Target, a JAB domain-containing protein from Pediococcus: MHLHKIFYALIKNEVIYKQELFAGIISTMAVEPFQIIQTAVLVNTPRIIIAHNHPSGRFDEPSQNDITFTQNLNKILKMVGIELIDSIIVSPNSYYSLADNRLLSE

Starting binder, a nanobody, with both chains numbered sequentially as shown: QVQLQESGGGLVQPGGSLRLSCSASGSSISTYRMGWYRQALGKQRELVANIGRNGVTNYIDSVKGRFTISRDNAKNMVYLQMNSLKPEDTAVYFCNALQILLYDELILYDYWGQGTQVTVSS

Predicted complex (target, then binder):
């Protein structure tokens, strides 16, 4: 099993860019907000969705690290005019939306 | 397939109020995140407010306390109550329906209405 985080960019009903920012077996997430922001600016997208899974392959709720990372990222994206539509935690049969649970902002 | 039609726009004086309506057809909106975006002349379309399928709302800072988004899934309607309107609120307002499905890959359903003009006299 491996952990990865997927970056998506959206324009006009399509995913125009998909990038796996990190893949491998790790005990902690190593992706910094800068990597996501850099990609979004280079792709010139006004809206993004990010997604990741957990090492166990099944976890329905975000960790505090997931929440803090997402909220810090969203704060920065707002400053540069990019909408963070959602941050999603992926499970084999379901997903958890941070947006639906009011976790994109403090 | 969701088709969206906005109504309720018009001309209003500063400090006035308008209520925008978005009528959806083709499918129920119950599984969609619904939103209002606006686009002023010469500017990019920007989010104003959205409301999730579970009722969670978000607003941009410039409209907090003045605008209220709501949904009526039984009537397949979404509303934006706009109070204390300012000239900077002048824009075309668009209704949006968004559904994100994540199976093996991301599938995005992202539908837009034609827009309704809101003009706040300066």

Every structure and every binding outcome described here was computed, not measured, so whether any of these designs really binds is unknown.

## Design 1: G55S + I100V + L108T

The G55S + I100V + L108T variant was scored against the current lead, here the starting design, and its predicted binding was judged worse. In the lead, the binder's Ile100 and Leu108, both in CDR3, packed against target Ile49 and Ile88 and against target Leu10, respectively. Gly55, in CDR2, had no steady contact. The model could not place the new side chains confidently. The smaller Val100 and the more polar Thr108 probably suited these greasy target residues less well, but the three substitutions were not separated. The starting design remained the lead.

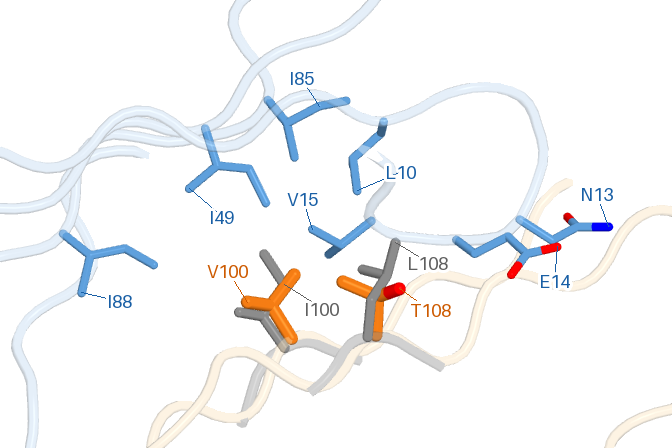
I100V and L108T on the binder, old side chains gray and new ones orange, near target residues Leu10, Ile49 and Ile88 in blue. The close-ups each come from a single predicted structure, whose polar contacts are dashed; the text goes by what most predictions agree on, which may be fewer bonds.

## Design 2: D110N

D110N was predicted to bind about as well as the current lead. Asp110, near the end of CDR3, had formed a salt bridge with target Arg47. Asn110 has no charge to offer and made only slight contact with target Lys12 and Asn13. Elsewhere, the backbone of binder Arg45 gained a hydrogen bond to Arg47, while Ile100 lost its packing on Ile49. The new bond may have offset part of the loss. The lead was unchanged.

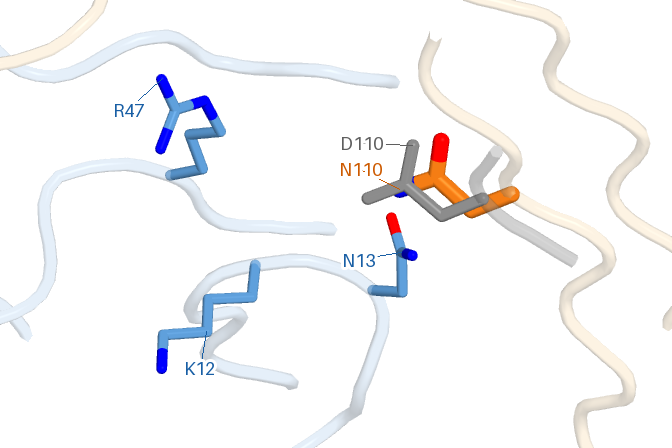
D110N on the binder, with target residues Lys12, Asn13 and Arg47.

## Design 3: D110K

The D110K variant was expected to show far weaker binding than the current lead. The same Asp110 was replaced, this time by a positively charged side chain. Its salt bridge partner, target Arg47, is also positive, and target Lys12 lies nearby, so charge repulsion is the likely reason. The model gave no reliable position for Lys110. Asp110 stayed in the lead.

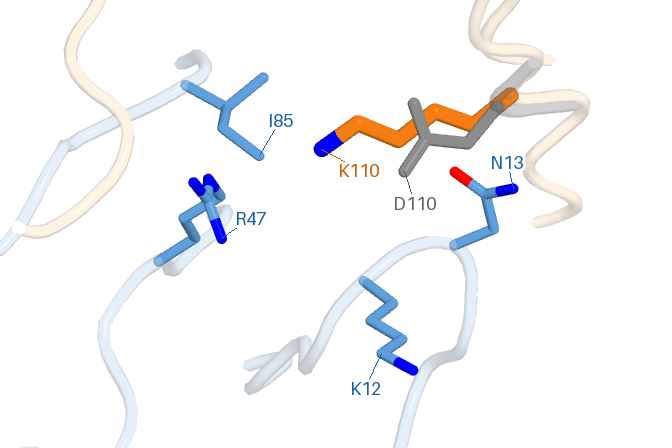
D110K on the binder, with target residues Lys12, Asn13, Arg47 and Ile85.

## Design 4: N58R + Y103N + I107Q

Together, N58R + Y103N + I107Q were predicted to strengthen binding to the target. None of the original residues, Asn58 in CDR2 or Tyr103 and Ile107 in CDR3, had a steady target contact. Asn103 and Gln107 made none either, and Arg58 sat near target Lys78, a like charge that should not help. Elsewhere, Ile100 gained packing on target Tyr95, and Leu108 gained packing on Ile49. The direct contacts do not explain the gain, and no single substitution can be credited. All three were carried forward in a new lead.

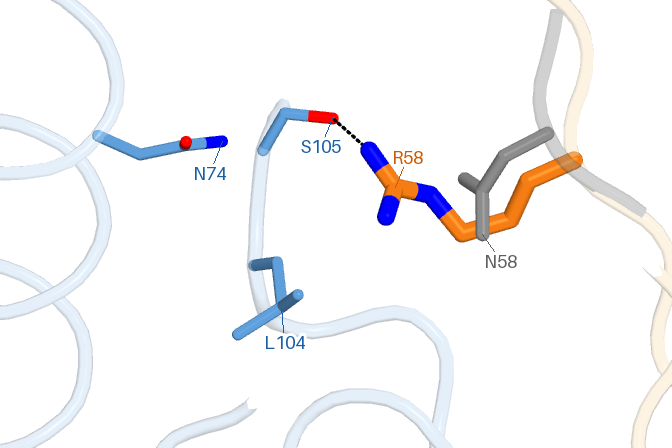
N58R on the binder, with target residues Asn74, Leu104 and Ser105.

## Design 5: R33N + T57S + I100T

Per the model, binding after R33N + T57S + I100T moved far downward relative to the current lead. Arg33, in CDR1, had formed salt bridges with target Asp86 and Asp100 and a hydrogen bond to the backbone of Ile85. The backbone of Thr57, in CDR2, had bonded to target Arg102, and Ile100 had packed on Ile49 and Tyr95. None of the replacements was placed confidently. Asn33 cannot supply the positive charge that faced two acidic residues, which probably contributed. The lead stood.

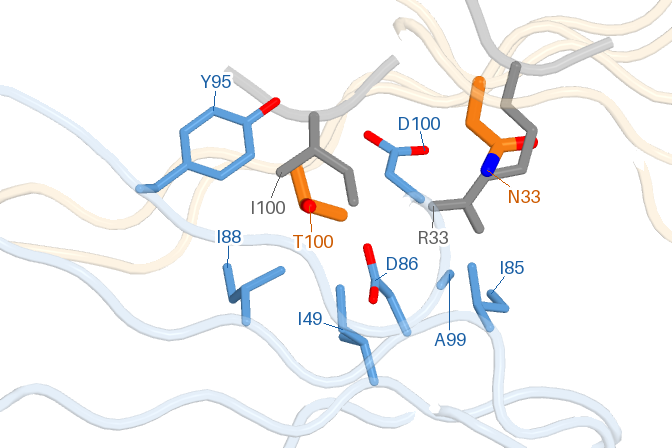
R33N and I100T on the binder, with target residues Ile49, Asp86, Tyr95 and Asp100.

## Design 6: R33Y + D110G + Y111E

The R33Y + D110G + Y111E variant was scored against the current lead, and its predicted binding was judged equivalent. Tyr33 gave up the salt bridges to Asp86 and Asp100 but kept a hydrogen bond to Asp86 and packed on it. Gly110 lost the salt bridge to Arg47, while position 111, at the end of CDR3, had no steady contact before or after. New contacts from binder Leu47 and Asn50 to target Glu83, and from Arg53 to Tyr95, may have compensated. The lead was kept.

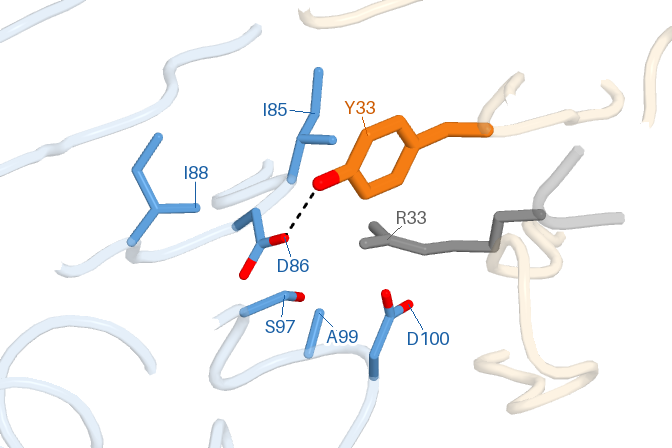
R33Y on the binder, with target residues Ile85, Asp86, Ser97 and Asp100.

## Design 7: I100L + L108Y + Y111N

I100L + L108Y + Y111N was predicted to bind worse than the current lead. Leu100 still packed on target Tyr95 but lost Ile49 and the backbone hydrogen bond to Tyr95. Tyr108 packed on Leu10 and Ile49 and gained a hydrogen bond to Arg47, yet lost Val15. Asn111 only grazed Asn13. The bulkier, more polar Tyr108 may have fitted this greasy patch less well, though the substitutions were not separated. None was adopted.

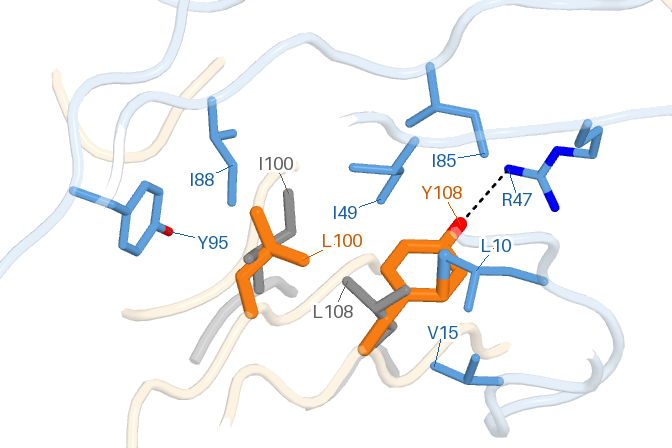
I100L and L108Y on the binder, with target residues Leu10, Val15, Arg47, Ile49 and Tyr95.

## Design 8: V56L

The V56L variant was expected to show weaker binding than the current lead. Val56, in CDR2, had packed on target Arg102, and Leu56 packed on the same residue. The listed contacts therefore do not explain the drop; the larger side chain may simply have fitted less comfortably. Val56 was retained.

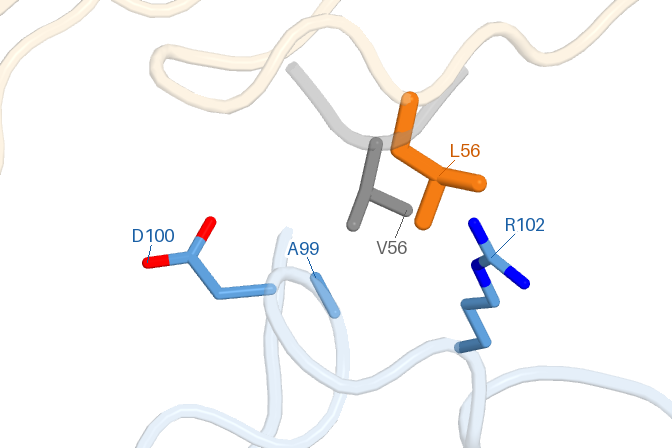
V56L on the binder, with target residues Ala99, Asp100 and Arg102.

## Design 9: R58A + L106A + Y111Q

Together, R58A + L106A + Y111Q were predicted to weaken binding to the target. Ala58 removed the like charge near Lys78 but made no steady contact. In CDR3, Leu106 had packed on target Ile88; Ala106 packed on Tyr8 instead, with a backbone hydrogen bond to it. Gln111 made only slight contact with Asn13. New polar contacts appeared, including Glu105 to target Lys18, while Ile100 lost its contacts with Tyr95. The smaller Ala106 probably filled less greasy space, but the cause was not isolated. The lead held.

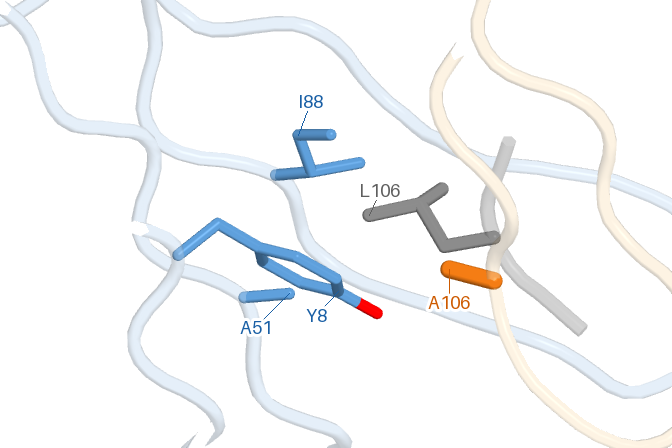
L106A on the binder, with target residues Tyr8, Ala51 and Ile88.

## Design 10: R33Y + R53S + T57N

Per the model, binding after R33Y + R53S + T57N moved downward relative to the current lead. Tyr33 bonded to target Asp86 and Ser97 and packed on Asp86, but lost both salt bridges. In CDR2, Ser53 lost the salt bridge to Asp100, leaving only a slight contact, and Asn57 lost the backbone bond to Arg102. Removing two positive charges from beside acidic residues is a likely reason, although the share of each substitution is unknown. The lead did not change.

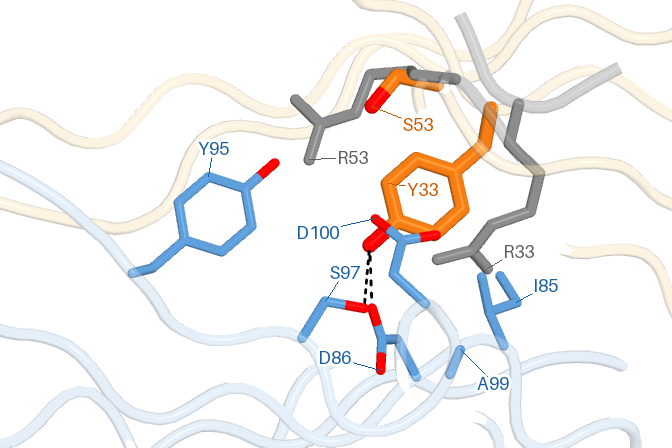
R33Y and R53S on the binder, with target residues Asp86, Tyr95, Ser97 and Asp100.

## Design 11: I100L

The I100L variant was scored against the current lead, and its predicted binding was judged equivalent. Leu100 kept its packing on target Tyr95 but lost Ile49 and the backbone hydrogen bond to Tyr95. Elsewhere, binder Glu105 gained a salt bridge with target Lys18, which may have made up the difference. Both side chains are greasy and of equal size. Ile100 stayed in the lead.

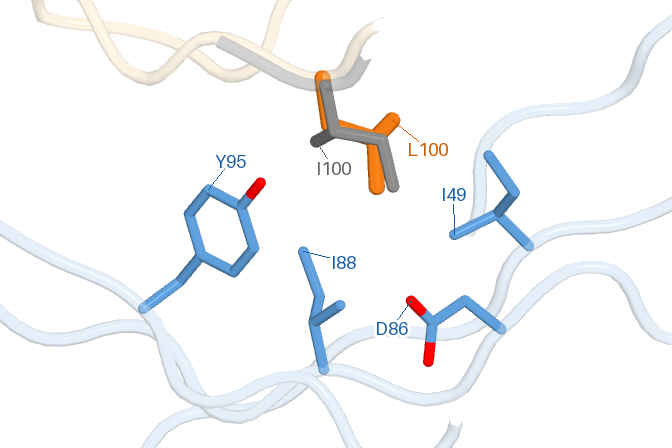
I100L on the binder, with target residues Ile49, Asp86, Ile88 and Tyr95.

## Design 12: L108V + D110K + Y111W

L108V + D110K + Y111W was predicted to bind far worse than the current lead. Leu108 had packed on target Val15 and Ile49, and Asp110 had packed on Asn13 and bridged to Arg47. No replacement could be placed with confidence. Lys110 again put a positive charge where Arg47 had met a negative one, a likely contributor, but the effects of Val108 and Trp111 remain unknown. The lead was untouched.

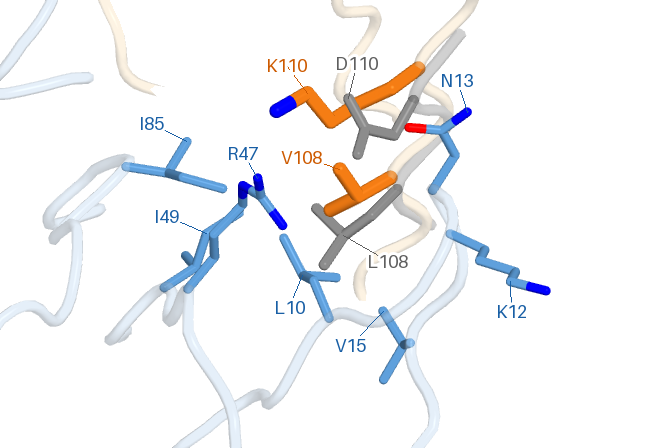
L108V and D110K on the binder, with target residues Asn13, Val15, Arg47 and Ile49.

## Design 13: R33L + L98H + D110Q

The R33L + L98H + D110Q variant was expected to show far weaker binding than the current lead. Leu33 could not replace the salt bridges to target Asp86 and Asp100, nor could Gln110 replace the one to Arg47. Leu98, early in CDR3, had made only slight contact with Ile85. The model placed none of the new side chains reliably. Losing charge at both positions probably hurt, without showing which loss mattered more. The lead remained.

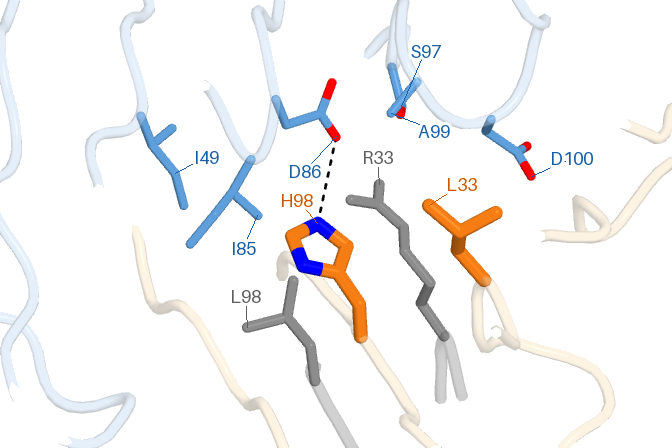
R33L and L98H on the binder, with target residues Ile85, Asp86 and Asp100.

## Design 14: L108I

L108I was predicted to strengthen binding to the target. Ile108 kept its packing on target Ile49 but lost Val15. Elsewhere, Arg53 gained a hydrogen bond to Tyr95, and Leu102 gained packing on Asn93. The substitution kept the side chain greasy and the same size, so its altered shape may have suited the site; the contacts alone do not settle it. Ile108 was carried forward in a new lead.

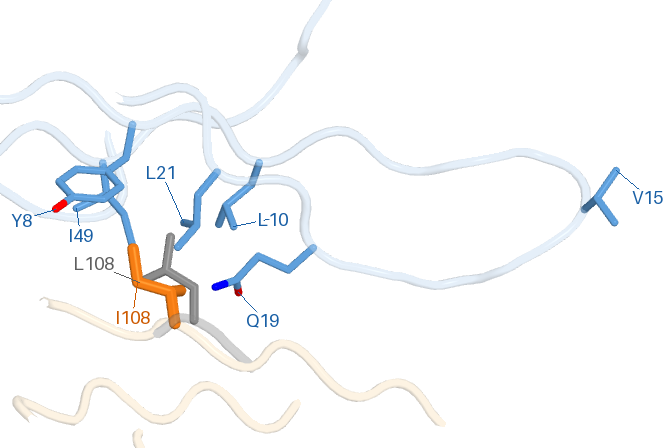
L108I on the binder, with target residues Tyr8, Leu10, Val15 and Ile49.

## Design 15: G52R + L102P + D110A

Per the model, binding after G52R + L102P + D110A moved far downward relative to the current lead. Gly52, in CDR2, had only grazed target Asp100. Leu102, in CDR3, had packed on Val90, Asn93 and Ser94, and Asp110 had bridged to Arg47. None of the new residues was placed confidently. Ala110 lacks the charge for that bridge, a possible part of the loss, but the three effects cannot be separated. The lead carried on unchanged.

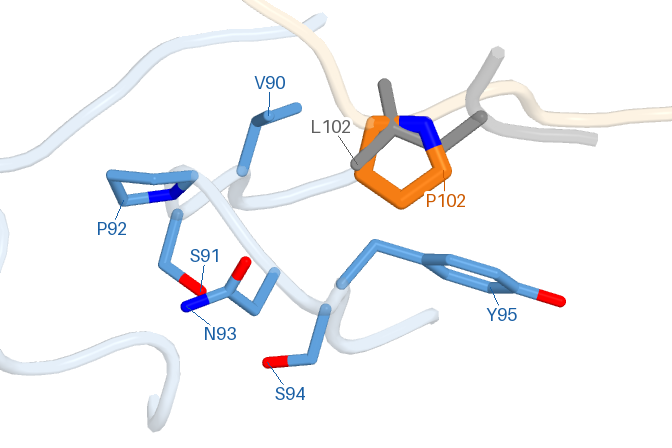
L102P on the binder, with target residues Val90, Asn93 and Ser94.

## Design 16: T57I + L102N + D104G

The T57I + L102N + D104G variant was scored against the current lead, and its predicted binding was judged better. Asn102 packed on target Asn93 and Ser94 and hydrogen-bonded to the backbone of Ser91 and Ser94, where Leu102 had only packed. Asp104, also in CDR3, had made no steady contact; the backbone of Gly104 bonded to the backbone of Pro92 and to Asn93. Ile57 lost a slight contact with Arg102. The polar Asn102 probably suited the exposed backbone, though credit cannot be divided. All three were carried forward in a new lead.

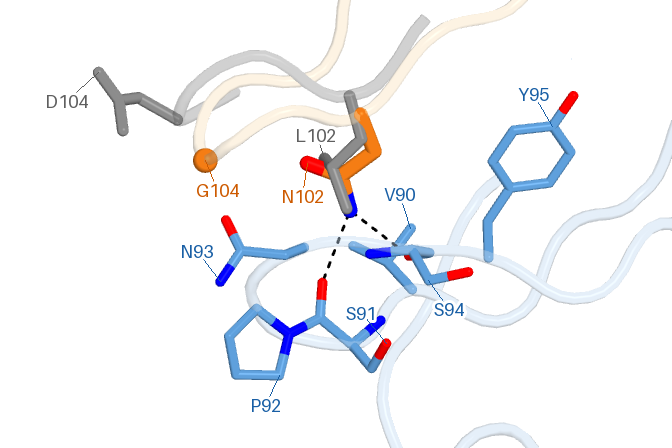
L102N and D104G on the binder, with target residues Ser91, Pro92, Asn93 and Ser94.

## Design 17: R33I + N54F + L98Y

R33I + N54F + L98Y was predicted to bind far worse than the current lead. Arg33 had formed salt bridges with target Asp86 and Asp100, and Asn54, in CDR2, had hydrogen-bonded to the backbone of Asp100. Leu98 had only grazed Leu10 and Ile85. The replacements had no dependable positions. Ile33 and Phe54 are greasy where the lead had used charge and polarity, a likely but unseparated cause. The lead was retained.

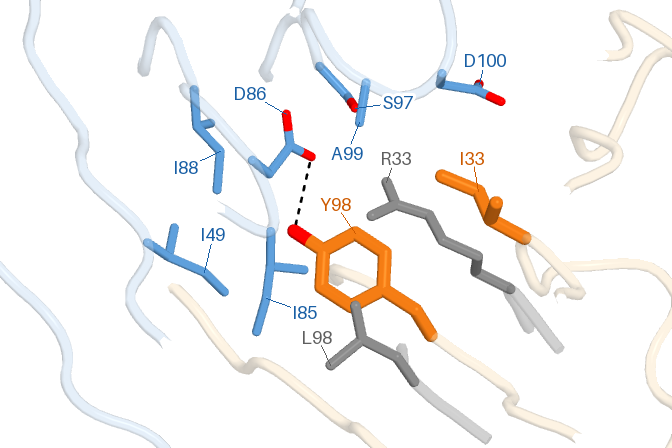
R33I and L98Y on the binder, with target residues Ile85, Asp86 and Asp100.

## The final design

The overall best was design 16, carrying N58R + Y103N + I107Q + L108I + T57I + L102N + D104G. It was predicted to bind far better than the starting design, and its modelled interface was moderately confident.

Final binder: QVQLQESGGGLVQPGGSLRLSCSASGSSISTYRMGWYRQALGKQRELVANIGRNGVIRYIDSVKGRFTISRDNAKNMVYLQMNSLKPEDTAVYFCNALQILNNGELQIYDYWGQGTQVTVSS

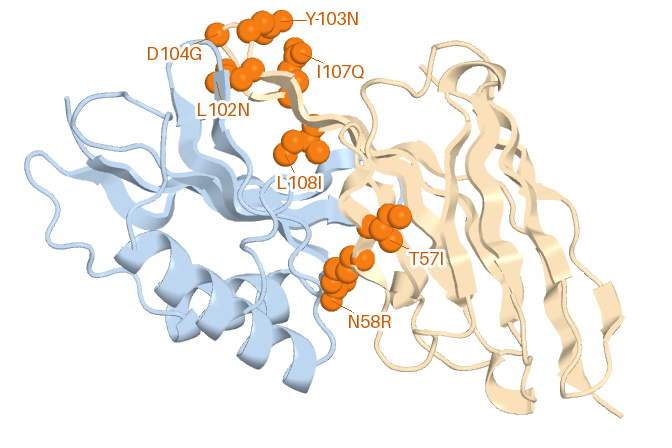
The whole final complex, target pale blue and binder pale orange, with the side chains that differ from the start as orange spheres.

## What this target wants from a binder

The predictions favor positive charge from the binder opposite target Asp86 and Asp100. Arg33 and Arg53 supply it, and Asn54 adds a hydrogen bond to the backbone of Asp100. Asn, Leu or Ile at position 33 always appeared in far weaker designs, though always with other substitutions. Tyr33 matched the lead in one combination and fell behind in another, so it looks like a conditional alternative.

The greasy patch around target Tyr8, Leu10, Val15, Ile49 and Ile88 favors greasy side chains at binder positions 100, 106 and 108. Ile108 has the clearest support, having been tested alone. Leu100 was an equal substitute on its own. Thr at 100 or 108, Tyr108 and Ala106 all came in weaker combinations. Val56, beside target Arg102, is best kept, since Leu56 alone was predicted to be worse.

Near target Arg47, Asp110 is a sound choice, but its salt bridge does not seem essential: Asn110 alone was equivalent, as was a combination containing Gly110. Lys110 is the substitution to avoid, being far worse even alone.

Around target Ser91 to Ser94, the predictions favor Asn102 with Gly104, as a pair tested alongside Ile57. The contribution of Arg58, Asn103 and Gln107 is real only as a set in the model, and their contacts do not explain it.